The target is an HPt domain-containing protein from unclassified Bacteroidota.

Target sequence: METETKHINLSYLSQISGGSKDFELEMMQMFIDQIPDAITNLGIAVDSKDWDRVRAISHKAKSSVGIFGMNEIKDNLFFIEKNAKELSNLDEIKTVFDKTKKLIDEAMEELKNQINS

Starting minibinder sequence: SRERREQWAEALEPQLFESLEAAKAEKDPKKRRELVQYTYIILLAIGALKGFPLGAGDDDKDFDDIDNMTPEEFDQFVRDKLRQFQ

Modelled complex:
Amino acid sequence: METETKHINLSYLSQISGGSKDFELEMMQMFIDQIPDAITNLGIAVDSKDWDRVRAISHKAKSSVGIFGMNEIKDNLFFIEKNAKELSNLDEIKTVFDKTKKLIDEAMEELKNQINS
Amino acid sequence: SRERREQWAEALEPQLFESLEAAKAEKDPKKRRELVQYTYIILLAIGALKGFPLGAGDDDKDFDDIDNMTPEEFDQFVRDKLRQFQ
Repeated sequence: METETKHINLSYLSQISGGSKDFELEMMQMFIDQIPDAITNLGIAVDSKDWDRVRAISHKAKSSVGIFGMNEIKDNLFFIEKNAKELSNLDEIKTVFDKTKKLIDEAMEELKNQINS
Repeated sequence: SRERREQWAEALEPQLFESLEAAKAEKDPKKRRELVQYTYIILLAIGALKGFPLGAGDDDKDFDDIDNMTPEEFDQFVRDKLRQFQ
């Protein structure tokens, strides 16, 4: 039974798993375990205006969300990464980060629902 | 378990190289980009299963340029990353 998802798309994960539910659950759990620290550290870097650290953390987070088809979150992380690298639109990075953190929290709940269903 | 994760990582390597070769052979730019993204997702999954944090490794170099890599650059990138995960 599929649950409604707004922020995740599990098609890549399903393809690479070959139908192995245990594999899919393990990948989702690893993300759930790792992403909160990454997002906390990104927030600290944004608030400190440490743009090289913002670039590095958002880059790694962008890759991580790609596995789970989190396309809007991926696009937002790309915006943050690109502008931190180019030192452009710096006053918008905090706003986009705040939006992105909220979307990630919602995506995390979607993943947790998948694990518990 | 660690044994199960290693088994899954080993099972993904044929899929990785099959997808990589498909991406190198694909002539339609849109389909090739989709194959590149899919190959990259498999690579990230292998890294995670081998104990690297999702999106980690010596990956800040040229990671942003995956969509702009030539087929040869992407092939080398994938092989270098896989070796780092060993």

All structures and outcomes described here are computed predictions, not experimental measurements.

The first variant replaces R with Y at position 4 and Q with H at position 15, both in the binder's first helix, and is predicted to have a neutral influence on binding. Binder R4 gives up a salt bridge with target D22, and binder Q15 a hydrogen bond to the backbone of target I16. Neither new residue finds a steady partner, although the binder's loop gains backbone hydrogen bonds to target H59 and S63. The starting design remains the incumbent, the best design so far.

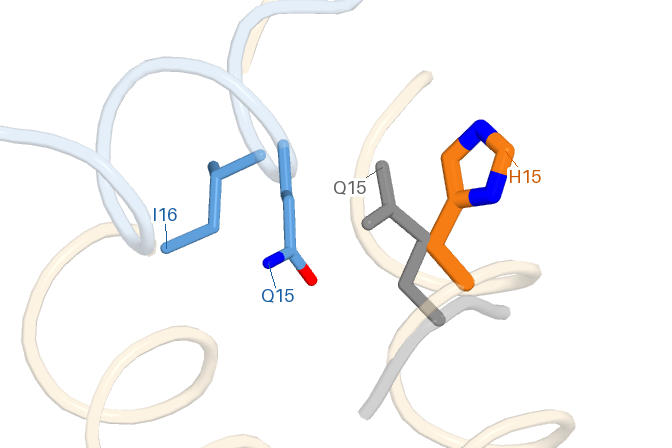
Q to H at binder position 15, with the old side chain in gray, the new one in orange and target Q15 and I16 in blue. In every panel, a dashed line is a polar contact in that particular model; the text follows the consensus of the predictions, so the two can differ.

Applied to this binder, I to W at position 42 with L to Q at position 54 is predicted to be severely detrimental. In the incumbent, I42 of the second helix rests on target I16, while L54 in the following loop lies against target M30 and F31. The variant cannot be placed on the target with confidence, so its contacts are unknown. Crowding by tryptophan and the loss of a hydrophobic loop anchor are both plausible causes.

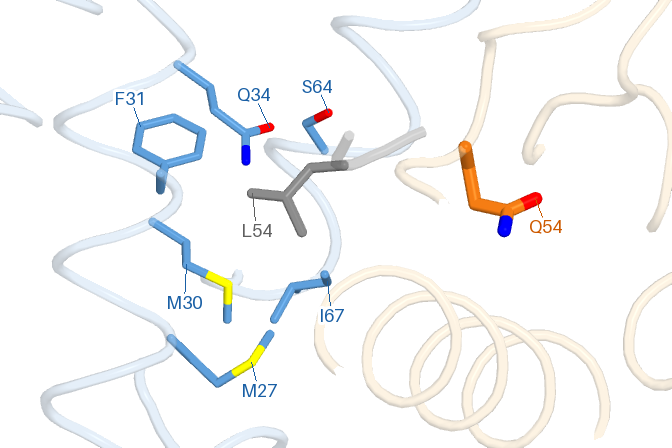
L to Q at binder position 54, with the variant laid onto the earlier pose near target M30, F31 and Q34.

Replacing R with W at position 5 and P with N at position 53 appears to leave predicted binding unchanged. In the first helix, a salt bridge to target E26 gives way to a hydrogen bond, and the indole ring lies against target E26 and M30, perhaps compensating for the lost charge. Loop position 53 only grazes target Q34 in either form. Neither replacement is kept.

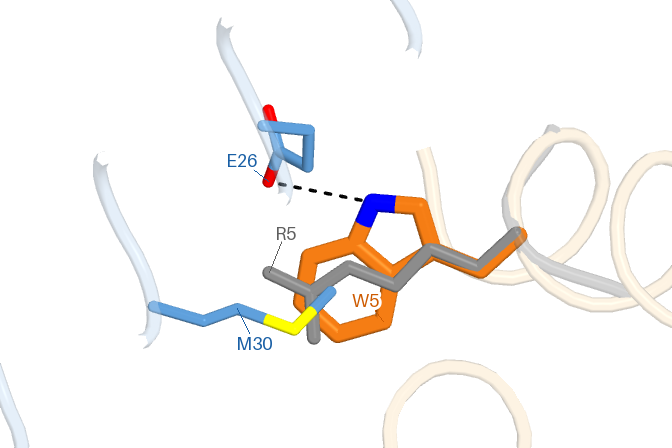
R to W at binder position 5, beside target E26 and M30.

The combination of A to G at position 48, in the second helix, and L to E at position 54 disfavors binding in the prediction. Position 48 has only marginal contact before and after. Binder E54, however, loses the leucine's packing with target M30 and F31 and its backbone hydrogen bonds to Q34 and S64, merely brushing target K60 and S63. A carboxylate probably suits that nonpolar patch poorly, though glycine may also weaken the helix.

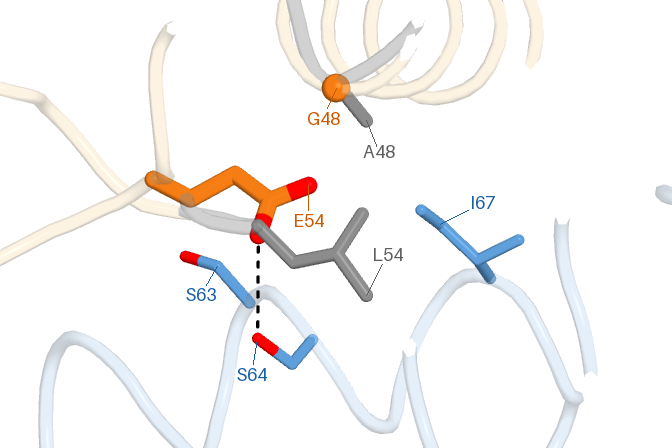
L to E at binder position 54 and A to G at position 48, with the old binder laid onto the new pose near target S63, S64 and I67.

On its own, A to G at loop position 56 is predicted to be beneficial, and this variant becomes the incumbent. The alanine has no steady contact and the glycine scarcely reaches target K60, so direct contacts do not explain the gain. Glycine may allow a more suitable loop conformation. Elsewhere, binder F63 settles against target S63, and binder I41 trades target G66 for I16.

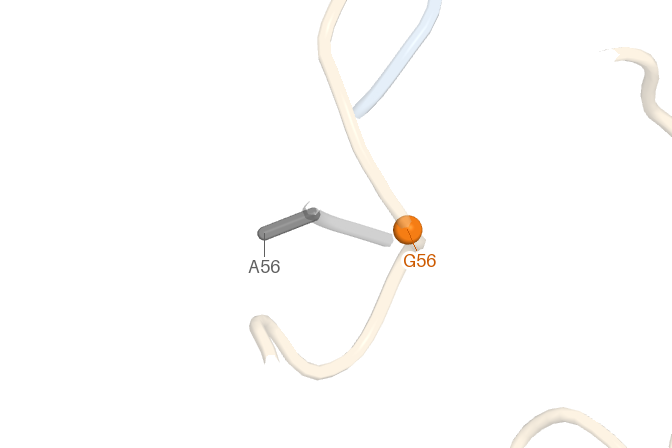
A to G at binder position 56, with no target residue close enough to be drawn.

Replacing Q with R at position 37, in the second helix, appears to have no effect on modelled binding. The glutamine lightly touches target Y12 and K74, and the arginine only Y12. Although binder E34 gains a hydrogen bond to that tyrosine, the incumbent stands.

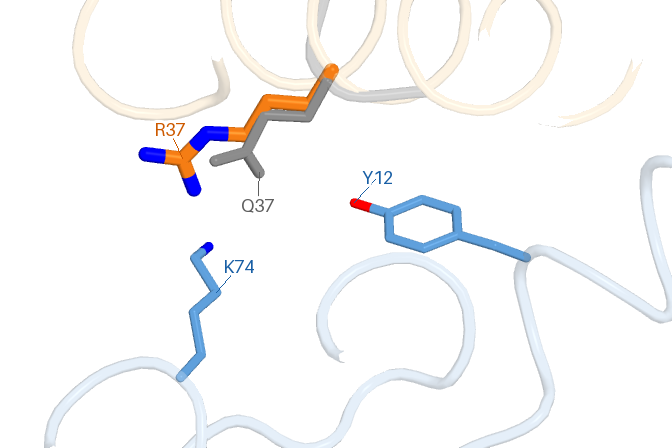
Q to R at binder position 37, beside target Y12 and K74.

L to I at position 12 together with F to I at position 63 has a neutral influence on predicted binding. In the first helix, isoleucine preserves the leucine's hydrophobic contact with target I16 and F23. In the third, binder I63 abandons the contacts that phenylalanine makes with target S63, G66 and K74, suggesting that these are dispensable. The pair is not retained.

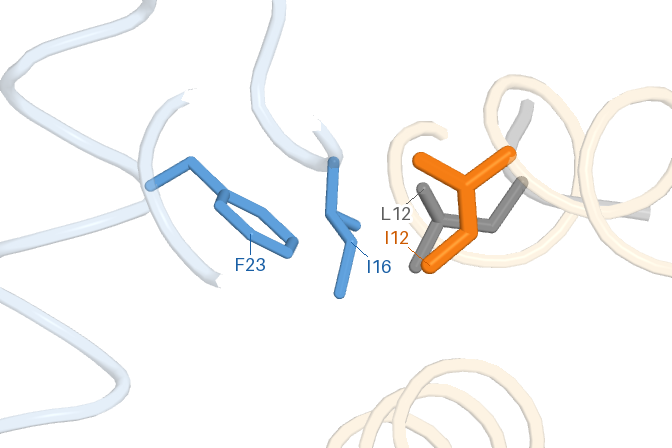
L to I at binder position 12, beside target I16 and F23.

Applied alone, F to E at position 63 is predicted to be neutral for binding. The glutamate leaves target S63 and G66 but stays against K74, with which it now forms a salt bridge. This part of the target seems to accept charge pairing as readily as aromatic packing, and the incumbent keeps F63.

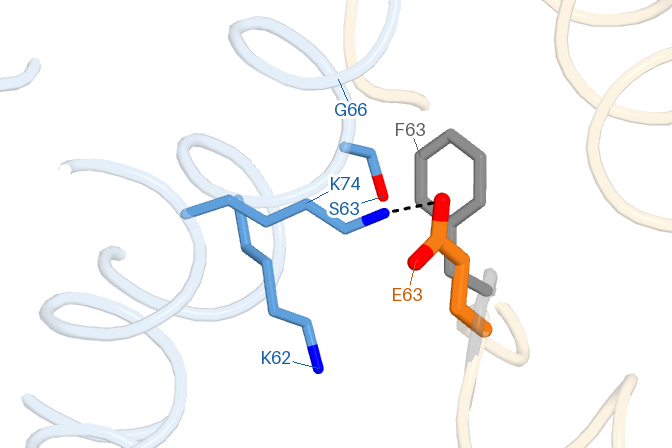
F to E at binder position 63, near target K62, S63, G66 and K74.

Replacing D with T at loop position 58 and F with V at position 63 appears to make little difference to computed binding. Threonine cannot maintain the aspartate's salt bridge with target K60, and valine loses the ring's packing and only skims target H59. New hydrogen bonds from the loop backbone to target K60 and S64 may offset these losses. The incumbent is unchanged.

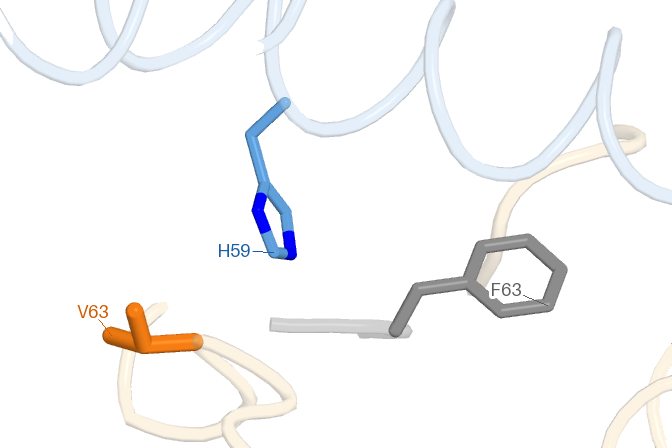
F to V at binder position 63, with the old binder laid onto the new pose near target H59.

L to F at position 12, combined with K to P at loop position 61, favors binding in the model, and both are carried forward. Binder F12 keeps the contacts with target I16 and F23 and extends to S17. Binder P61 lightly touches target H59 and S63, where the lysine has no steady partner. The larger ring may cover the hydrophobic surface more fully and proline may stiffen the loop, but their contributions cannot be separated.

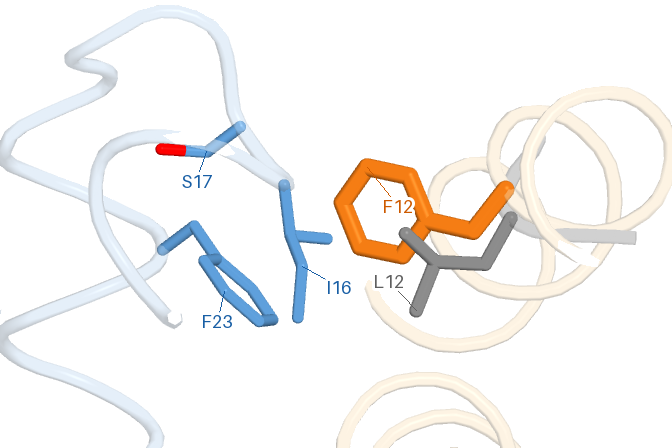
L to F at binder position 12, beside target I16, S17 and F23.

In the second helix, A to M at position 45 is predicted to be detrimental to binding. Alanine only just meets target F23 and M27, whereas methionine presses against both and reaches L13 and I16. Meanwhile, binder F12 loses target S17 and binder Q15 no longer rests on target I16. The added bulk probably disturbs a close fit despite its suitable hydrophobicity, and A45 is retained.

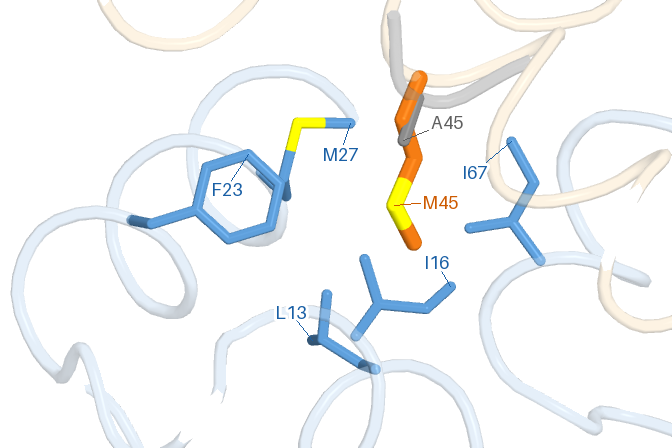
A to M at binder position 45, among target L13, I16, F23 and M27.

Replacing D with H at loop position 59 appears to have no effect on predicted binding. The aspartate's faint contact with target H59 disappears, as does the contact between binder F63 and target K74. The position seems peripheral, and the incumbent stays.

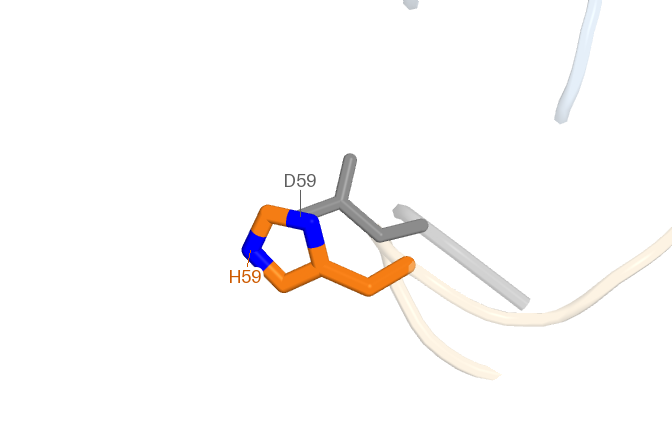
D to H at binder position 59, with no target residue close enough to be drawn.

R to I at position 5 with F to L at position 63 disfavors modelled binding. Isoleucine loses the arginine's salt bridge with target E26 and its contact with M30, while leucine finds no steady partner. Because other replacements at position 63 are tolerated, the lost polar contact at position 5 is the likelier cause, although this variant does not isolate it. Both are discarded.

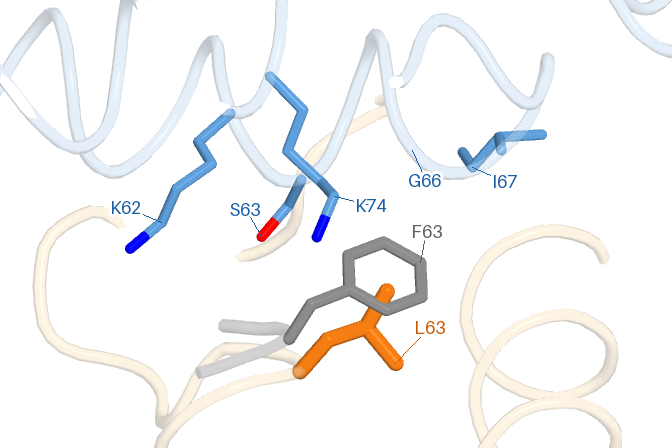
F to L at binder position 63, near target S63, G66 and K74.

Applied to the incumbent, A to I at position 48 is predicted to be strongly detrimental. The branched side chain sits firmly against target M27 and M30, which alanine hardly touches, and binder L54 loses contact with target I67. Isoleucine may wedge the surfaces apart or displace the loop anchor, so alanine stays.

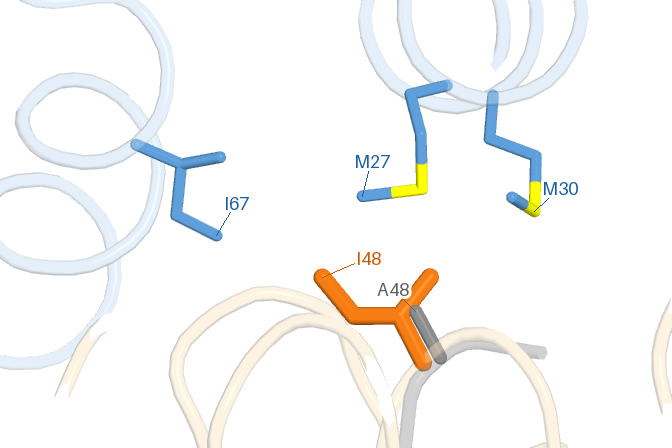
A to I at binder position 48, near target M27, M30 and I67.

Replacing A with E at position 45 appears to impair predicted binding severely. Glutamate lies against target L13, F23 and M27, and binder Y40 loses its hydrogen bond to target S63. Burying a charge among nonpolar residues probably adds to the cost of bulk, which would explain why this variant fares worse than the methionine one. It is set aside.

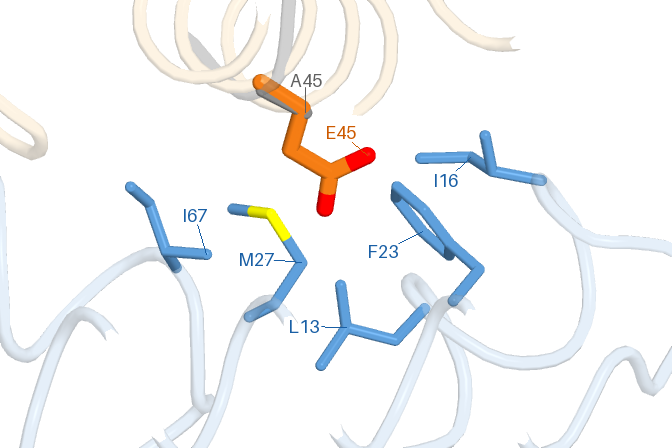
A to E at binder position 45, among target L13, F23 and M27.

F to D at position 63 has a neutral influence on computed binding. The ring's packing is exchanged for a salt bridge with target K62, while binder D62 leaves target H59 and pairs with K85. The nearby lysines seem to offer alternative partners without a net gain, and the incumbent holds.

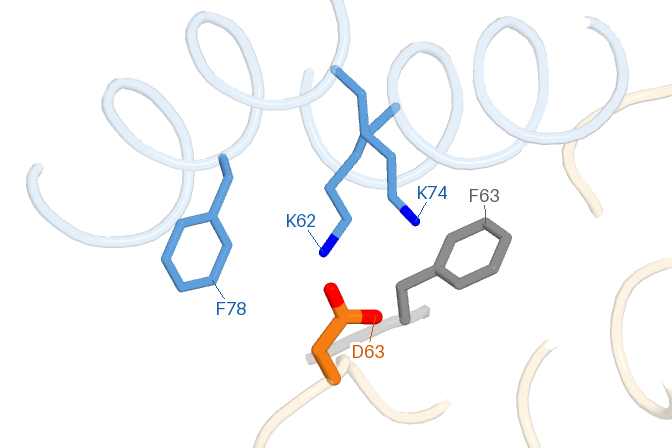
F to D at binder position 63, with the old binder laid onto the new pose near target K62, K74 and F78.

Together, R to Y at position 5 and I to V at position 41 are predicted to be beneficial, and both are adopted. Binder Y5 exchanges the salt bridge with target E26 for a hydrogen bond and lies against target E26 and M30. In the second helix, V41 keeps the isoleucine's contacts with target Y12 and I67 using less volume. Tryptophan makes similar contacts at position 5 without a gain, so the contacts do not fully explain the improvement, and neither replacement can be credited alone.

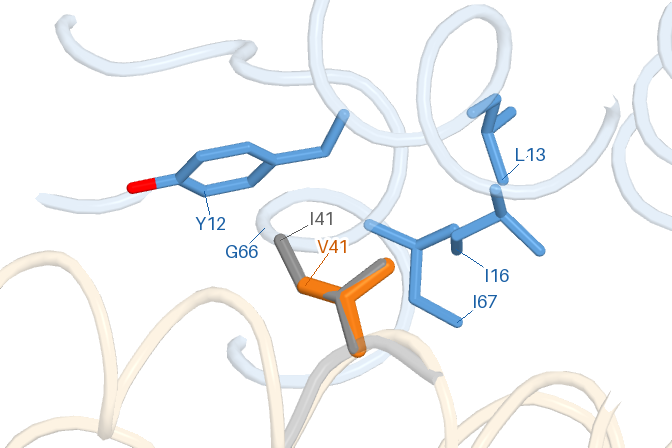
I to V at binder position 41, near target Y12, I16 and I67.

This variant is the best overall, with a confidently modelled interface and predicted binding far better than that of the starting design. It carries Y5, F12, V41, G56 and P61.

Final sequence: SRERYEQWAEAFEPQLFESLEAAKAEKDPKKRRELVQYTYVILLAIGALKGFPLGGGDDDPDFDDIDNMTPEEFDQFVRDKLRQFQ

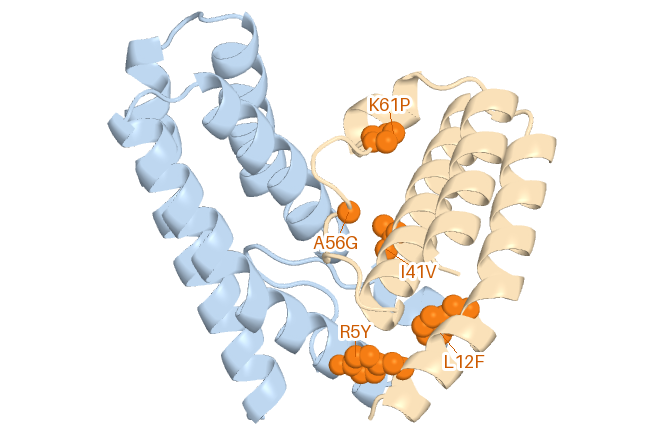
The whole final complex, with the target in pale blue, the binder in pale orange and the side chains that differ from the start as orange spheres.

The predictions favor a binder that covers this target's hydrophobic surface closely without overfilling it. Aromatic W8 and F12 of the binder meet target F23, while Y38, V41, I42 and L44 provide aromatic or aliphatic cover for target Y12, I16 and I67. Binder position 54 appears to need a nonpolar side chain against target M30 and F31, although its polar substitutes are seen only in paired replacements. Position 5 seems to suit a long or aromatic residue able to donate a hydrogen bond to target E26, and the loop fares well with G56 and P61.

Binder positions 4, 15, 37, 58, 59 and 63 look tolerant, and added salt bridges to the target's lysines bring no predicted advantage. The clearest thing to avoid is enlarging the alanines at binder positions 45 and 48, whether with hydrophobic bulk or, at position 45, with a charge: in each such variant the new side chain touches more of the target, yet predicted binding declines.